Scientist: An isoleucine on a helix stands out at this site on a bacterial antibiotic biosynthesis monooxygenase.

The target is: MSLKVLIKRKVPPAMRDEIMNLIKELRSRATVQTGYITGETLQRLDEPDEFLVISSWQNLDDWNKWMNSAIRTEIRQRIEILAGAKESYEVYYHPGPASATLSGFKGWEGG

The starting nanobody, numbered sequentially along its chain, is: EVQLVESGGGVVQPGGSLRLSCVASRINFSSAIMAWYRQTPGNQRDWLATIFSNGRSIYADSVKGRFTVSRDNAKNTVYLQMNSLRPEDTALYYCRDHKGSYWGQGTLVTVSS

Colleague: That is target I81, surrounded by binder A35, Y37, W47, T50, R96 and H98. All structures and binding changes here are computed, with none confirmed by measurement. Each variant is compared with the best design so far, the parent sequence.

Scientist: How does F52L, in CDR2, alter recognition of the target?

Colleague: Predicted recognition worsens. Binder F52 rests against target M15, while the leucine variant has no reliable pose. Methionine often pairs well with aromatic rings, so being hydrophobic may not be enough.

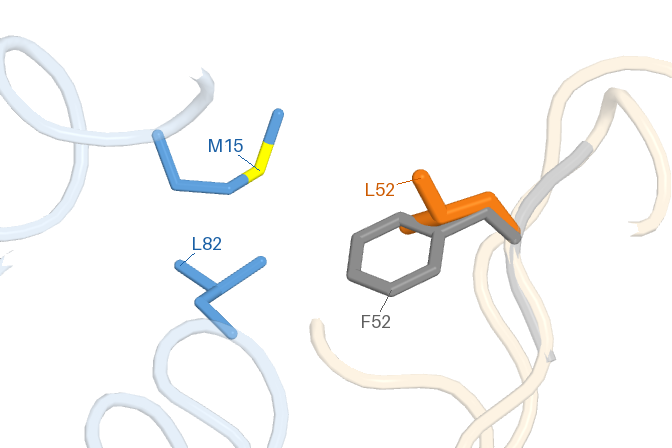
F52L (old side chain gray, new orange) overlaid on the parent pose, with target M15 and L82 in blue. These views use one predicted model apiece and draw its polar contacts as dashes; only those that persist from model to model count as bonds in the text.

Scientist: Does K99E, in CDR3, disrupt association?

Colleague: Yes, in the prediction. Binder K99 only grazes target R78. Glutamate might seem a better partner for arginine, yet no convincing complex emerges, and that faint contact doesn't explain why.

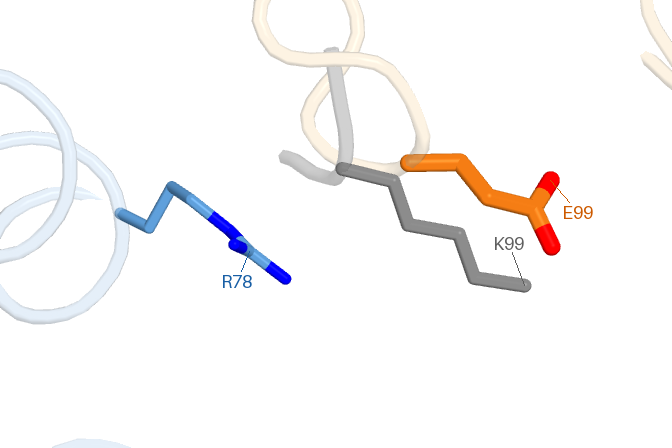
K99E overlaid on the parent pose, near target R78.

Scientist: Is D97Y, also in CDR3, deleterious to binding?

Colleague: No, it is predicted to be advantageous, and it joins the parent sequence. Both side chains hardly reach target I81, so the benefit looks indirect. Binder W47 gains contact with target A85 and binder I58 with target G84, although binder H98 loses its hydrogen bond to target E18.

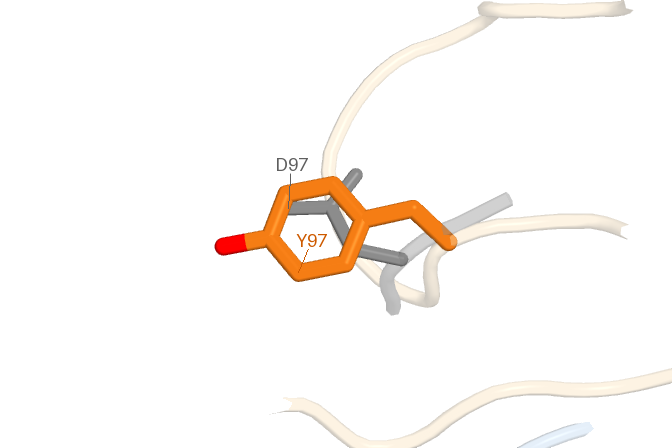
D97Y, with no target residue close enough to draw.

Scientist: Does Y97R enhance binding?

Colleague: No, it sharply reduces predicted binding. Tyrosine's marginal contact with target I81 gives way to an uncertain pose. Since tyrosine beats both aspartate and arginine, an uncharged ring may better support the loop.

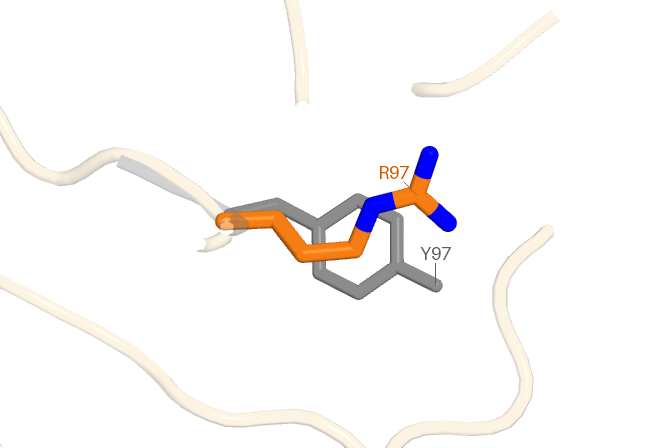
Y97R overlaid on the parent pose, with no target residue close enough to draw.

Scientist: What's the likely effect of I33L, in CDR1?

Colleague: Likely a loss in predicted binding. Binder I33 brushes target I81 and L82, whereas leucine packs against L82. The closer contact doesn't account for the loss; isoleucine's branching near the backbone may matter.

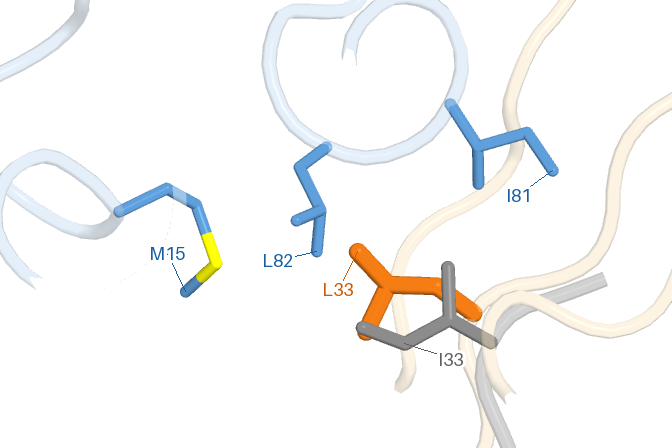
I33L beside target M15, I81 and L82.

Scientist: Does R96D, in CDR3, help, hurt or make no difference?

Colleague: It hurts predicted binding badly. Binder R96 hydrogen-bonds to target Q77 and lies against I81; with aspartate, the pose is unresolved. Aspartate is probably too short for either job, and it brings negative charge toward target E74.

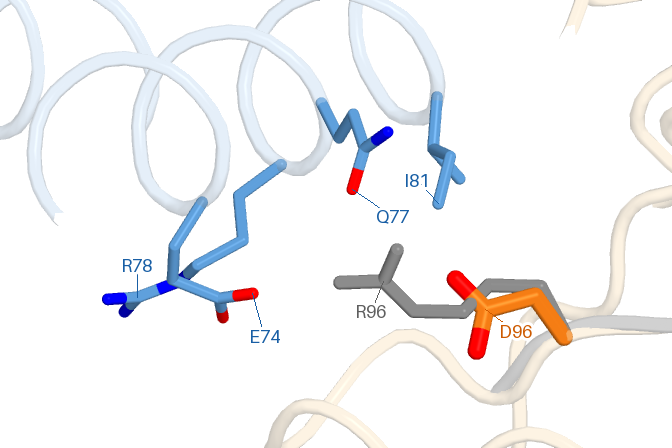
R96D overlaid on the parent pose, with target E74, Q77, R78 and I81.

Scientist: How does H98L, also in CDR3, change recognition?

Colleague: Modelled recognition worsens greatly. Binder H98 sits against target I81, but leucine yields no dependable pose. Histidine's flat, polar ring may suit a spot where hydrophobic residues meet the target's charged E18 and R78.

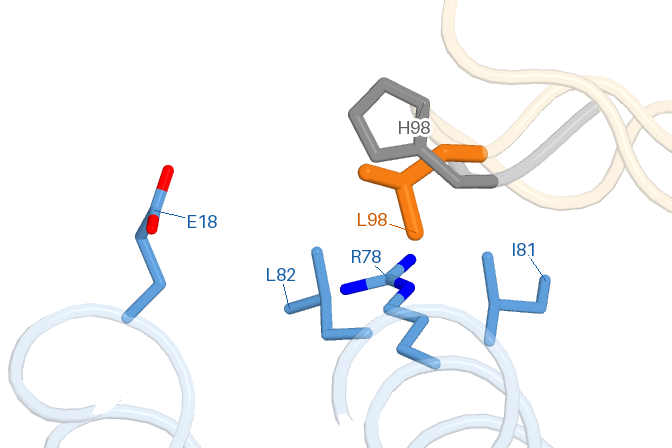
H98L among target E18, R78, I81 and L82.

Scientist: Does T50W, in CDR2, disrupt association?

Colleague: Yes, predicted association suffers severely. Binder T50 both touches target I81 and hydrogen-bonds to its backbone. The tryptophan variant has no settled pose, plausibly because it removes the hydroxyl and crowds the helix.

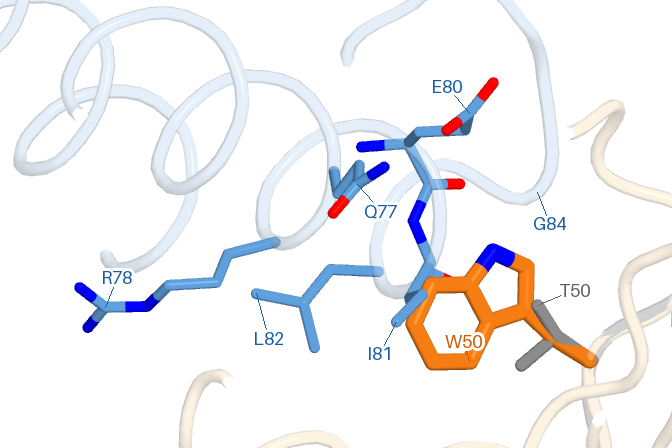
T50W overlaid on the parent pose, with target Q77, R78, E80, I81, L82 and G84.

Scientist: Is A35L, in CDR1, deleterious?

Colleague: Yes, strongly so in the prediction. Binder A35 meets target I81 with just a methyl group, and leucine leaves no credible complex. It probably takes up space that I81 needs.

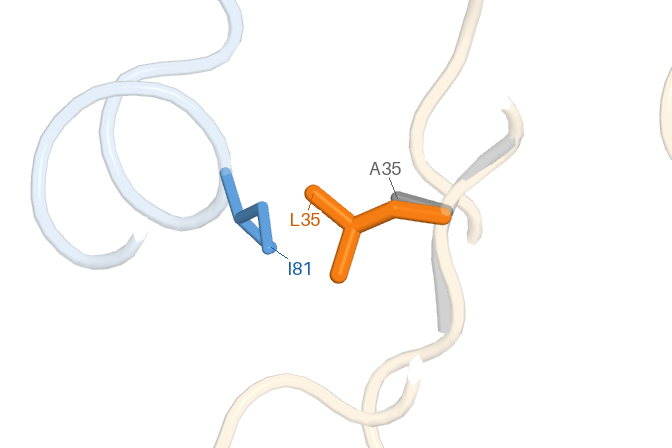
A35L overlaid on the parent pose, beside target I81.

Scientist: Does F52E enhance binding?

Colleague: No, it reduces predicted binding. The ring's contact with target M15 is replaced by an uncertain pose. As with leucine, losing the aromatic face may be the cause, and a carboxylate is a poor partner for methionine.

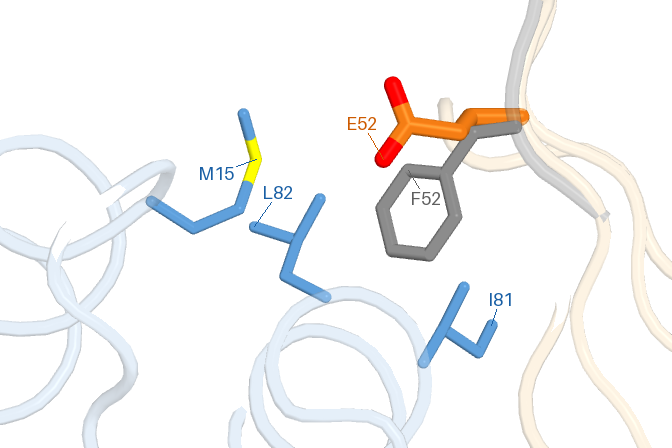
F52E overlaid on the parent pose, with target M15, I81 and L82.

Scientist: What's the likely effect of A35V?

Colleague: Likely a large loss in predicted binding. Alanine fits against target I81, while valine, like leucine, gives no trustworthy pose. Even modest extra bulk seems too much.

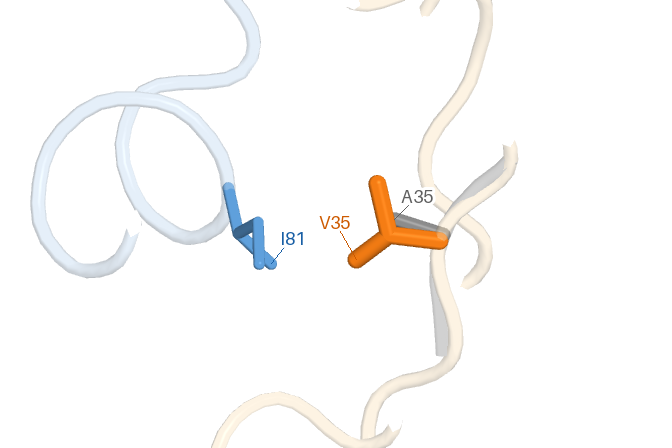
A35V overlaid on the parent pose, beside target I81.

Scientist: How would you rate I33K?

Colleague: It hurts heavily in the prediction. Isoleucine lightly touches target I81 and L82, and with lysine the binder cannot be placed reliably. A charge may be costly beside those hydrophobic residues.

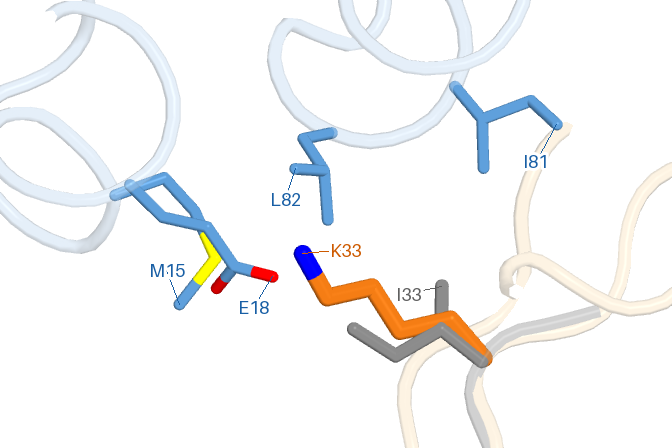
I33K overlaid on the parent pose, with target M15, E18, I81 and L82.

Scientist: How does I58V, in CDR2, alter recognition?

Colleague: Predicted recognition improves greatly, so the parent sequence now carries D97Y/I58V. Both side chains lie against target G84, while binder framework residue Q44 gains a hydrogen bond to target T73. The smaller valine may let the binder settle differently, though the local contact doesn't explain so large a gain.

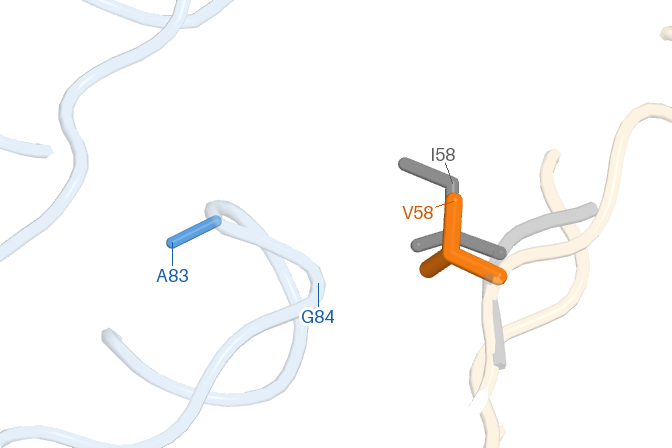
I58V beside target A83 and G84.

Scientist: Does S101D, in CDR3, disrupt association?

Colleague: Yes, modelled association weakens. Serine and aspartate both contact target E74, so like charges may now repel. Binder Y37 gains packing against target E80 but loses its hydrogen bond to the Q77 backbone, and binder Q44 loses those to target T73 and R76.

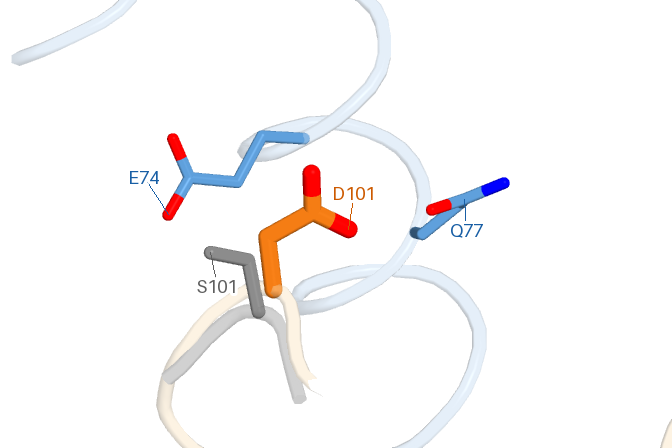
S101D beside target E74 and Q77.

Scientist: Is F52Y deleterious?

Colleague: No, it is predicted to be advantageous, and it enters the parent sequence. Tyrosine keeps the ring against target M15 and adds hydrogen bonds to the backbone of target L82 and G84. Its hydroxyl presumably satisfies backbone groups exposed where the helix ends.

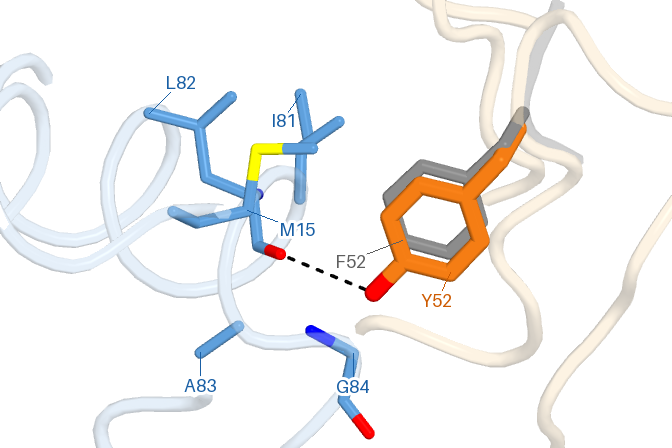
F52Y with target M15, I81, L82, A83 and G84.

Scientist: Does I33Y enhance binding?

Colleague: No, predicted binding falls steeply. In the current parent sequence, binder I33 contacts target M15; tyrosine keeps that contact and adds L82. As with leucine, extra packing brings no benefit, perhaps because the shape fits poorly.

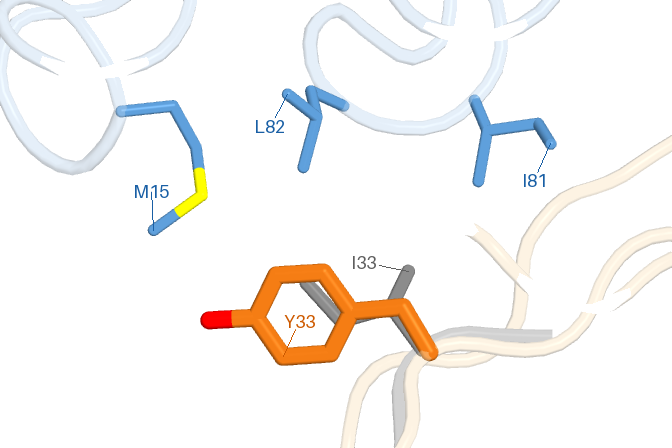
I33Y beside target M15, I81 and L82.

Scientist: What's the likely effect of I33E?

Colleague: Likely a large loss in predicted binding. Isoleucine's contact with target M15 gives way to an unresolved pose. Lysine fares badly too, suggesting that this hydrophobic patch suits neither charge.

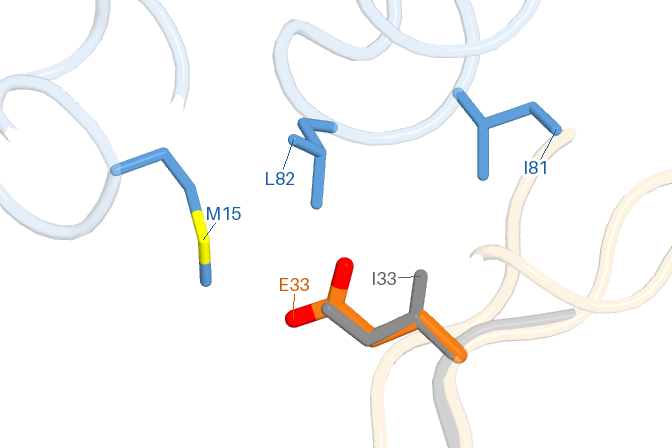
I33E overlaid on the parent pose, with target M15, I81 and L82.

Scientist: Which design comes out best overall?

Colleague: The one carrying F52Y/I58V/D97Y. It has a confidently modelled interface and is predicted to bind far better than the starting nanobody.

Its sequence is: EVQLVESGGGVVQPGGSLRLSCVASRINFSSAIMAWYRQTPGNQRDWLATIYSNGRSVYADSVKGRFTVSRDNAKNTVYLQMNSLRPEDTALYYCRYHKGSYWGQGTLVTVSS

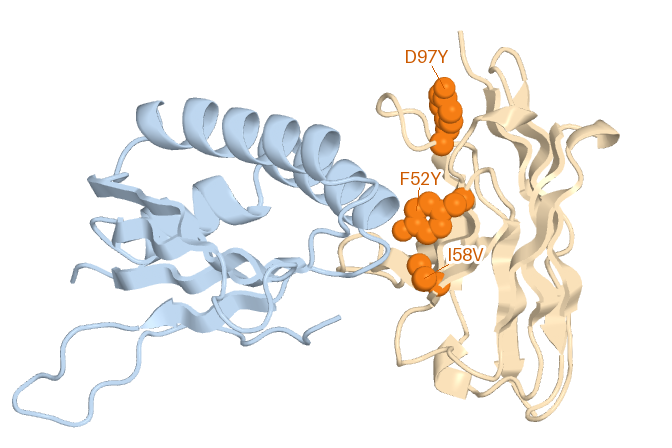
The final complex, with the target pale blue, the binder pale orange and side chains that differ from the start as orange spheres.

Scientist: So what does this target want from a binder?

Colleague: The predictions favor a close fit around target I81: tiny A35, small hydroxyl-bearing T50, long R96 reaching target Q77, and the ring of H98. Beside target M15, they favor binder I33 and an aromatic at 52, preferably tyrosine, which also hydrogen-bonds to the target backbone. Valine at 58 suits target G84, while tyrosine at 97 seems to help indirectly.

The binder's framework also contributes, though no swap tests it. Y37 hydrogen-bonds to target Q77 and E80, Q44 to T73 and R76, D46 forms a salt bridge with K86, and W47 covers E80 and G84 through K86.

The predictions argue against added bulk at binder positions 35 and 50, charge or a different shape at 33, losing the ring at 52 or 98, charge at 97, and acidic side chains at 96, 99 or 101.